Nanobody design against an ATP-binding protein from Actinomycetes

Target sequence: MADEHGRPETLGRPERSVEIRVAARLENLAVVRTLVAAVAAFEDLDFDVVADLRLAVDEACTALIRAAVPDSSLRLIVDPRDESVVITASTRCTDAAVVEPGSFSWHVLSSLTDEVKTFTDGDGPDAGQVHGITLTTRRASLLR

Starting nanobody, numbered sequentially along the chain: EVQLVESGGGLVQAGGSLRLSCVASGIDSTLDYPAWYRQPPGNERDWVATILYERKLYADSVKGRFTVSRDNAKNTLYLQMNSLEPEDTATYYCWDEDRGIWGQGTLVTVSS

Computed backbone of the complex, before any changes:
């Protein structure tokens, strides 16, 4: 395990992330919610952490789907780490901004998680770029 | 037509408390994603609080001092504001995210 090595260069840490792709359609949020719940149960996360994380994932994915180009896929990666859970959602979007700082969605995501980051990626000449949202939530406070 | 009407604003000294109300009319169900925003003099509207299903969410600047709640039987959203500071001076607005509508606003002035 990479943690026992104490060095990033080893990269021997077991991969525990789960990735899914679904059509970028609101009806598929039920699958997304089920994946988040399943990973949270496997990782024995605190109930309140799971509840907030599911709400945050719903909001992030909804914002992406509403901006998605037709027939796009929503990619979701759930990465349980030692002290946190990191979730990345992305899809190919029109050029509309997704989850700008100060928007309603930004306030909701920032309140439910510990960190919200957005990114764009795309070199293609096709319509739209990949937009993504990364959510980070700590597993639990050690100083309750 | 759905209308939101805020009330309860006024002048209060720092450290004081006020309770704002927002009554929704023209709706046959509860507000799905109600929120409070505020607009300080000469500034843009800032998010204050929202109710998302069973979760109550707050801006960092008001956390621990303000409490959002609602009475579904009266279609009324409330904002209890305690330990008020001069920086809380603003016009407070009720917002329905799902319908994209604002109330008219109610002025809160906190004097030092």
């Amino acid at each position: 395990m990479a943690d026992e090595h104490g060095r990033p260069e080893t990269l021997g840490r077991p991969e525990r992330s789960v990735e899914i792709r679904v059509a970028a359609r609101l009806e598929n949020l039920a699958v997304v919610r089920t994946l988040v719940a399943a990973v949270a149960a496997f990782e024995d996360l605190d109930f309140d952490v799971v509840a907030d994380l599911r709400l945050a994932v719903d909001e992030a994915c909804t914002a992406l789907i509403r901006a998605a180009v037709p027939d796009s896929s929503l990619r979701l990666i759930v990465d349980p780490r030692d002290e946190s859970v990191v979730i990345t959602a992305s899809t190919r979007c029109t050029d509309a901004a997704v989850v700008e700082p100060g928007s309603f969605s930004w306030h909701v995501l920032s309140s439910l998680t510990d960190e919200v980051k957005t990114f764009t990626d795309g070199d293609g000449p096709d319509a739209g770029q990949v937009h993504g949202i990364t959510l980070t939530t700590r597993r639990a406070s050690l100083l309750r | 037509e759905v209308q939101l009407v805020e009330s309860g604003g006024g002048l209060v000294q720092a450290g004081g408390s006020l309770r704002l109300s927002c009554v929704a009319s023209g709706i046959d169900s509860t507000l799905d994603y109600p929120a409070w925003y505020r607009q300080p003099p000469g500034n843009e509207r800032d998010w204050v609080a929202t109710i998302l299903y069973e979760r109550k969410l707050y801006a960092d600047s008001v956390k621990g001092r303000f409490t959002v709640s609602r009475d579904n039987a009266k279609n009324t959203l409330y904002l209890q504001m305690n330990s008020l500071e001069p920086e809380d001076t603003a016009t407070y607005y009720c917002w329905d995210e799902d319908r994209g509508i604002w109330g008219q606003g109610t002025l809160v002035t906190v004097s030092s």

All structures and changes in binding described here were computed, not measured.

1. The first mutant combined L57P and Y58F in CDR2. Leu57 had packed against the target's Val108, Ser111 and Leu112, while Tyr58 grazed Ser111. The variant looked like a far worse binder than the starting design in the prediction, and no reliable pose emerged. Proline may have distorted the backbone and removed a hydrophobic contact, though the swaps were not tested separately.

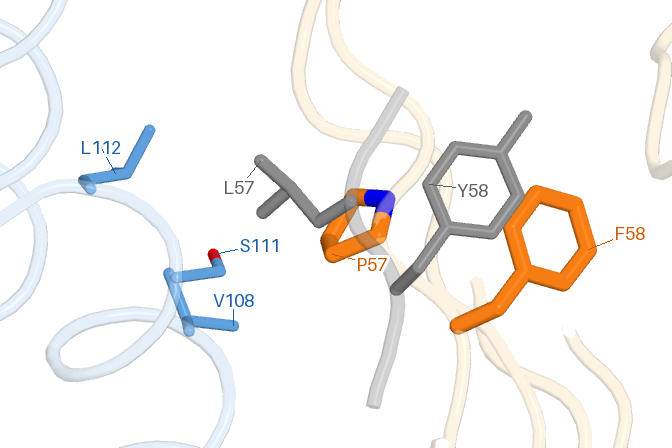
L57P and Y58F beside target Val108, Ser111 and Leu112, with old side chains gray, new ones orange and target residues blue. Dashes in these pictures mark polar contacts in a single prediction; the text goes by what most predictions agree on, which may be fewer bonds.

2. R55K replaced a CDR2 arginine that formed a salt bridge with target Asp52 and lay against target Leu55. The resulting nanobody was predicted to bind more loosely than the starting design. It could not be placed with confidence, so keeping the positive charge was apparently not enough in this background.

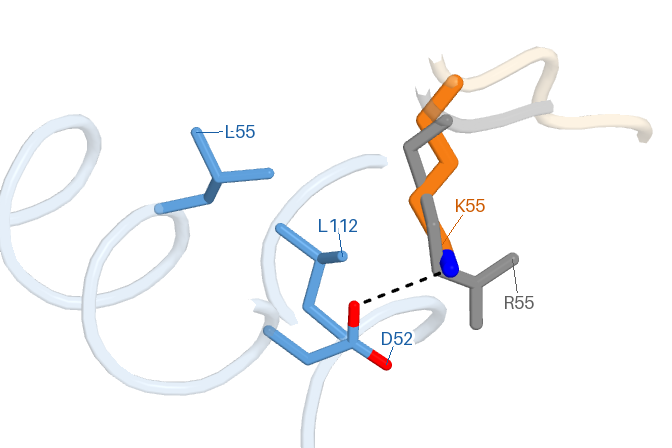
R55K with target Asp52, Leu55 and Leu112.

3. Y58N exchanged the tyrosine at the edge of target Ser111 for a small polar residue. It produced a predicted gain in binding, and this mutant became the working design. Asn58 still only brushed Ser111, while the binder's Ala35 now met target Phe104. The local contacts did not explain the gain, which may have been indirect.

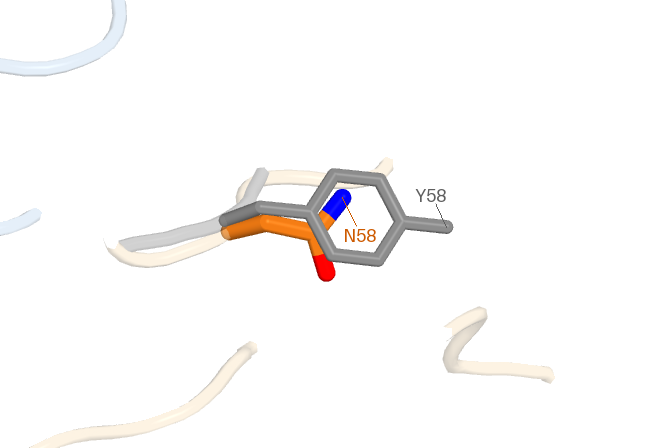
Y58N, with no target residue near enough to be drawn.

4. W95F shrank a CDR3 ring that lightly touched target Phe104. Against the working design, the mutant ranked lower for predicted binding. Phe95 kept no steady contact, suggesting that tryptophan's larger ring was needed to reach the target.

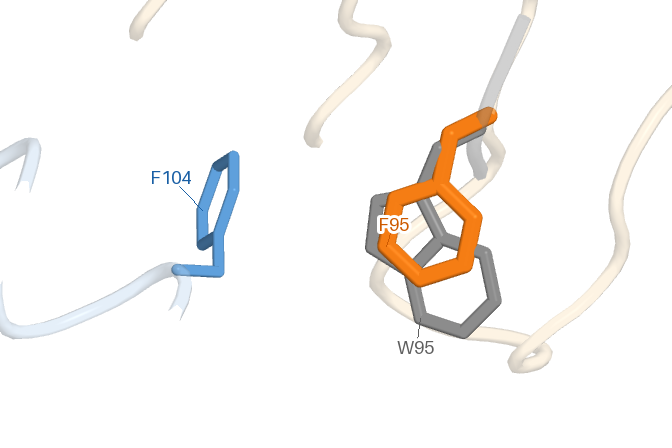
W95F with target Phe104.

5. R55N and N58D altered the binder's partner for target Asp52 and its faint contact with Ser111. Predicted binding deteriorated sharply, with no dependable pose. Removing a positive charge and adding a negative one probably suited this acidic part of the target poorly.

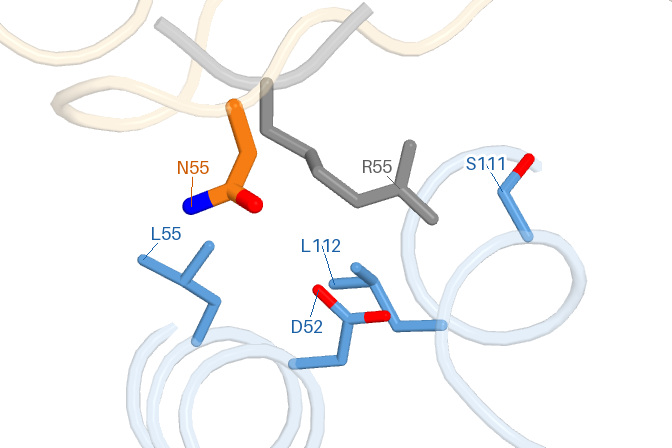
R55N with target Asp52, Leu55, Ser111 and Leu112.

6. Y33G in CDR1 came with T50S and L52R in CDR2. Tyr33 and Thr50 had rested on target Phe104, and Leu52 had skimmed Val108 and Leu112. The combination was strongly detrimental to modelled binding. Arg52 paired with target Glu59 and packed on Phe104 and Val108, and the binder's Tyr53 hydrogen-bonded to Glu59. However, Gly33 hardly reached Phe104, and the binder's Leu57 lost Leu112. The lost packing may have outweighed the new polar contacts.

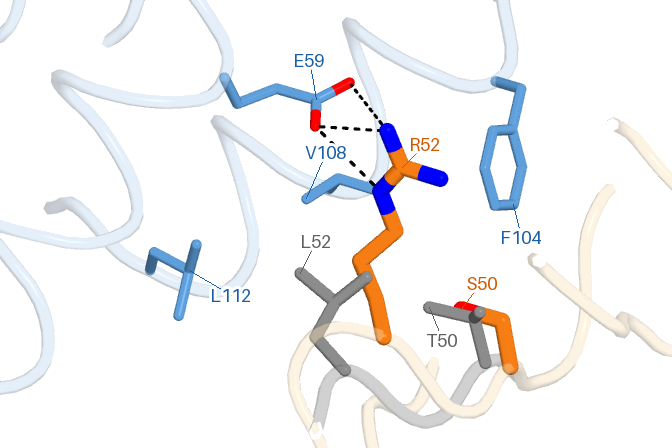
L52R and T50S with target Glu59, Phe104, Val108 and Leu112.

7. L52Y placed an aromatic ring where leucine had made only glancing contact with target Val108 and Leu112. The mutant looked like a better binder in the model and became the working design. Tyr52 packed against target Glu59, Phe104, Val108 and Leu112 and hydrogen-bonded to Glu59. A ring that filled the space and offered a hydroxyl to the acid likely more than repaid the loss of Ala35's contact with target Phe104 and Arg55's with target Leu55.

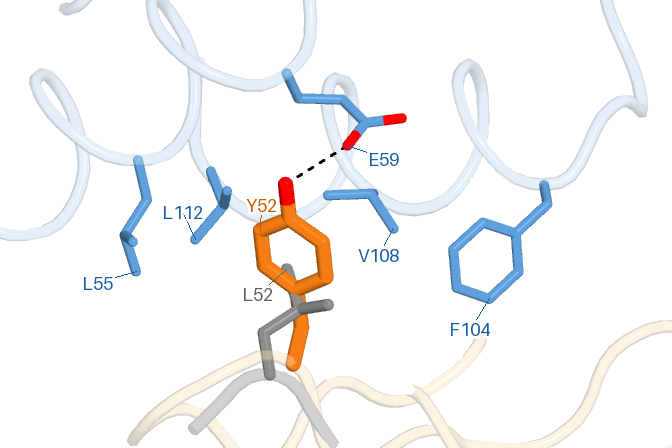
L52Y with target Leu55, Glu59, Phe104, Val108 and Leu112.

8. Y33R replaced the CDR1 tyrosine lying on target Phe104. The mutant was predicted to bind about as tightly as the working design and was not kept. Arg33 preserved the packing and formed a salt bridge with target Glu59, but it also approached target Arg66. Attraction and repulsion may have roughly cancelled.

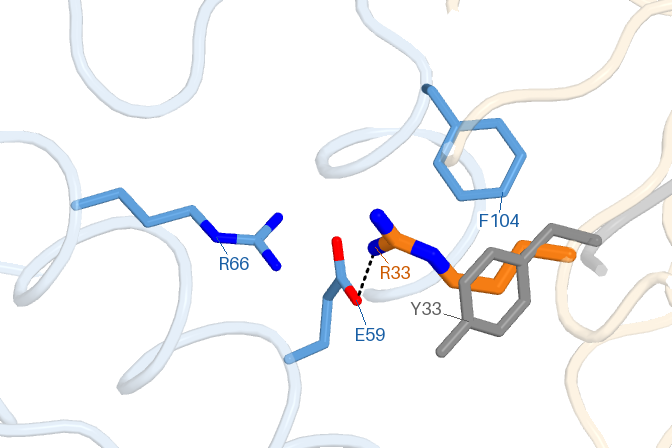
Y33R with target Glu59, Arg66 and Phe104.

9. Y52F, N58Y and E97D were made together. Tyr52 had hydrogen-bonded to target Glu59 amid its packing, Asn58 had grazed Ser111, and Glu97 in CDR3 had leaned on Phe104. The swaps produced a loss in predicted binding. Phe52 lacked the hydrogen bond and no longer met Phe104, while the other positions kept their contacts. The missing hydroxyl was a plausible cause, but so was undoing the earlier swap at position 58.

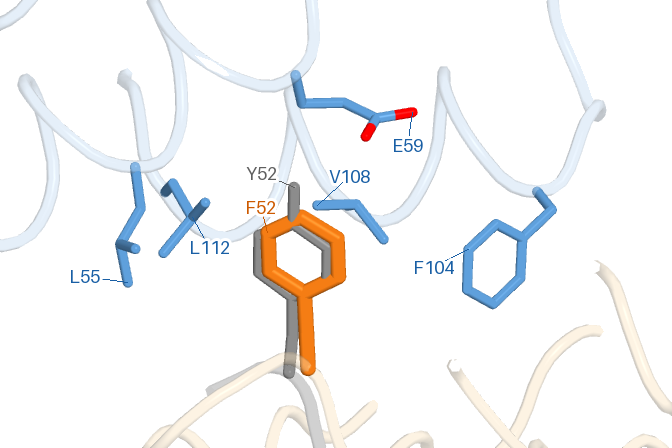
Y52F with target Leu55, Glu59, Phe104, Val108 and Leu112.

10. Y52K, R55K and E97L changed the tyrosine bonded to target Glu59, the arginine now touching Asp52 and Leu112, and the glutamate on Phe104. The mutant ranked far below the working design for predicted binding and had no trustworthy pose. A flexible lysine was probably a poor substitute for the ring at position 52, although any of the swaps could have contributed.

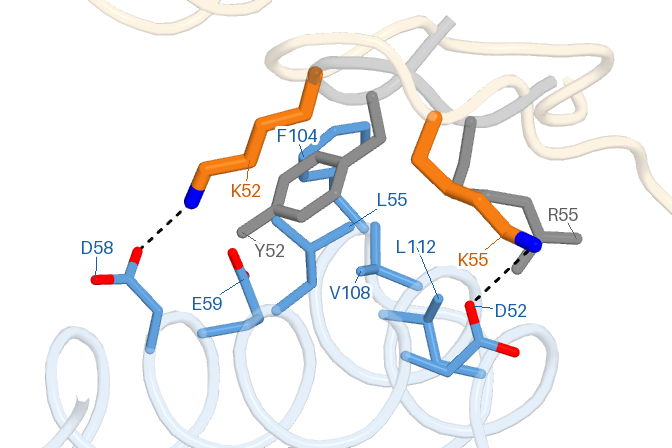
Y52K and R55K with target Asp52, Leu55, Asp58, Glu59, Phe104, Val108 and Leu112.

11. T50N, Y52S and Y53H all fell in CDR2. Thr50 had touched target Phe104, Tyr52 had spanned from Glu59 to Leu112, and Tyr53 had covered Leu55. Computed binding deteriorated greatly, and the placement was uncertain. These polar replacements presumably left too little surface for the target's hydrophobic side chains.

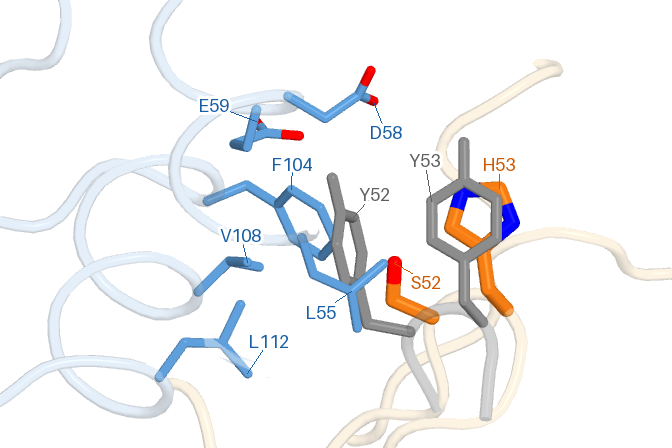
Y52S and Y53H, laid onto the earlier design's pose, with target Leu55, Asp58, Glu59, Phe104, Val108 and Leu112.

12. Y33R and E97D changed residues that both packed on target Phe104. The pair was beneficial for predicted binding and entered the working design. Both kept that packing, and Arg33 again bridged to target Glu59 near Arg66. Since Y33R alone had been neutral, E97D made the difference in this background. The shorter acid may have fitted better alongside arginine, though its contacts did not show why.

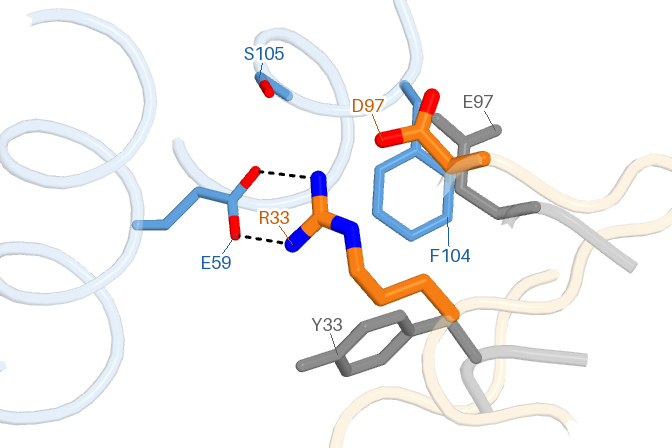
Y33R and E97D with target Glu59, Phe104 and Ser105.

13. R33L, R55K and L57G replaced the binder's partners for target Glu59 and Asp52, along with the leucine on Val108, Ser111 and Leu112. The mutant looked like a far worse binder in the model. The pose shifted, and the binder's Tyr52 lost target Glu59 and Phe104. Leu33 packed on target Leu55 and Phe104, Gly57 merely brushed His107, and Lys55 bridged to Asp52 but neared Arg144. A new salt bridge from the binder's Asp97 to target Arg66 apparently could not make up for the lost anchors.

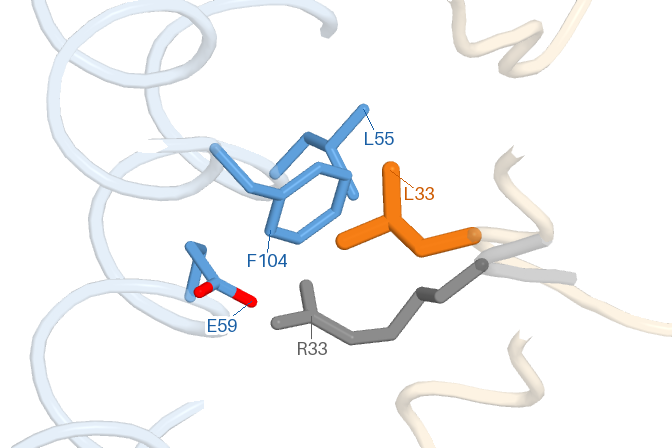
R33L, with the old binder laid onto the new pose, beside target Leu55, Glu59 and Phe104.

14. A35P, R55I and D97P changed the CDR1 alanine and CDR3 aspartate on target Phe104, plus the arginine paired with Asp52. The resulting nanobody was predicted to bind much more loosely than the working design. Both prolines still touched Phe104, but the binder's Tyr52 no longer did, and Ile55 packed on target Leu55 without a salt bridge. Lost charge pairing and a constrained backbone were both plausible causes.

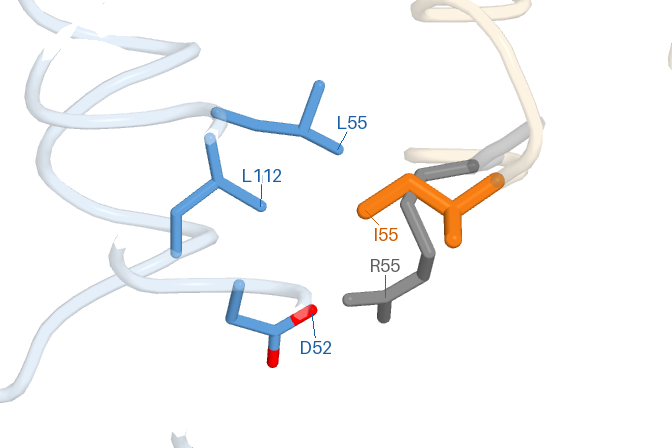
R55I with target Asp52, Leu55 and Leu112.

15. P34V, R55K and G100K were combined. Pro34 in CDR1 had grazed target Phe104, Arg55 had contacted Asp52 and Leu112, and Gly100 in CDR3 had made no steady contact. The swaps produced a predicted gain in binding and were kept. Lys55 held both contacts and added target Leu55, while the binder's framework Tyr37 gained a hydrogen bond to the Phe104 backbone. Val34 stayed marginal and Lys100 had no steady partner. Replacing proline may have let the binder settle differently, but no swap could be credited alone, and R55K by itself had earlier been unfavorable.

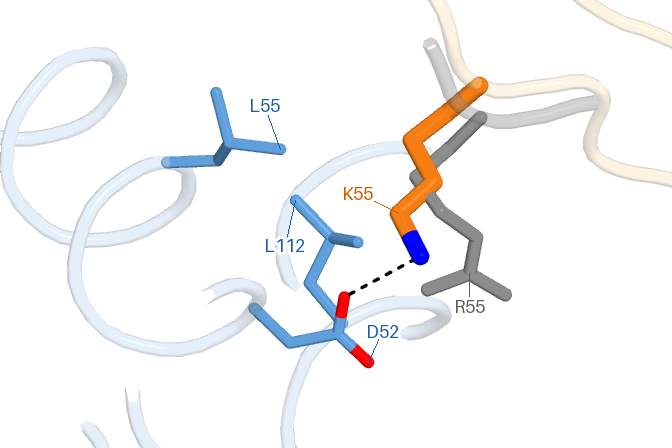
R55K with target Asp52, Leu55 and Leu112.

The best design overall carried Y33R, P34V, L52Y, R55K, Y58N, E97D and G100K. It was predicted to bind far better than the start, with a confidently modelled interface.

Final sequence: EVQLVESGGGLVQAGGSLRLSCVASGIDSTLDRVAWYRQPPGNERDWVATIYYEKKLNADSVKGRFTVSRDNAKNTLYLQMNSLEPEDTATYYCWDDDRKIWGQGTLVTVSS

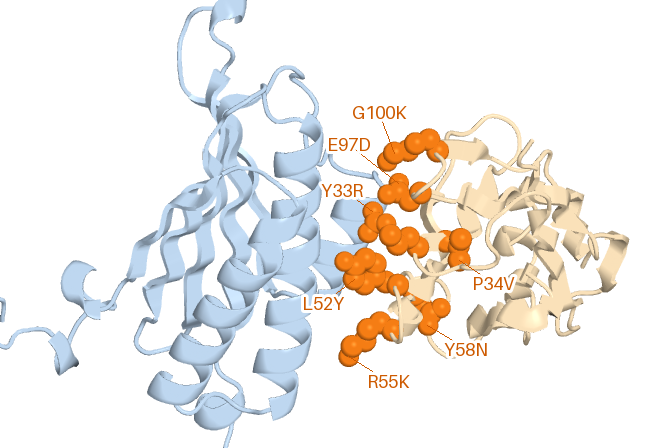
The whole final complex, with the target pale blue, the binder pale orange and side chains differing from the start as orange spheres.

The predictions favored a binder that surrounded target Phe104, using Arg33, Ala35, Thr50, Trp95 and Asp97 for packing and Tyr37 for a backbone hydrogen bond. They favored tyrosine at binder position 52, with its ring among hydrophobic side chains and its hydroxyl on target Glu59. Binder position 55 called for a positive charge facing target Asp52, with arginine or lysine suiting different backgrounds. Leu57 on target Val108 and Ser111, and framework Trp47 on His107, extended the packing. Asparagine was preferred over tyrosine at binder position 58, and Arg33 paid off when paired with Asp97.

The predictions disfavored a smaller ring at position 95, as well as combinations that removed the charge at 55, replaced Tyr52, or put glycine or proline at packing positions. New salt bridges did not rescue mutants that gave up established packing.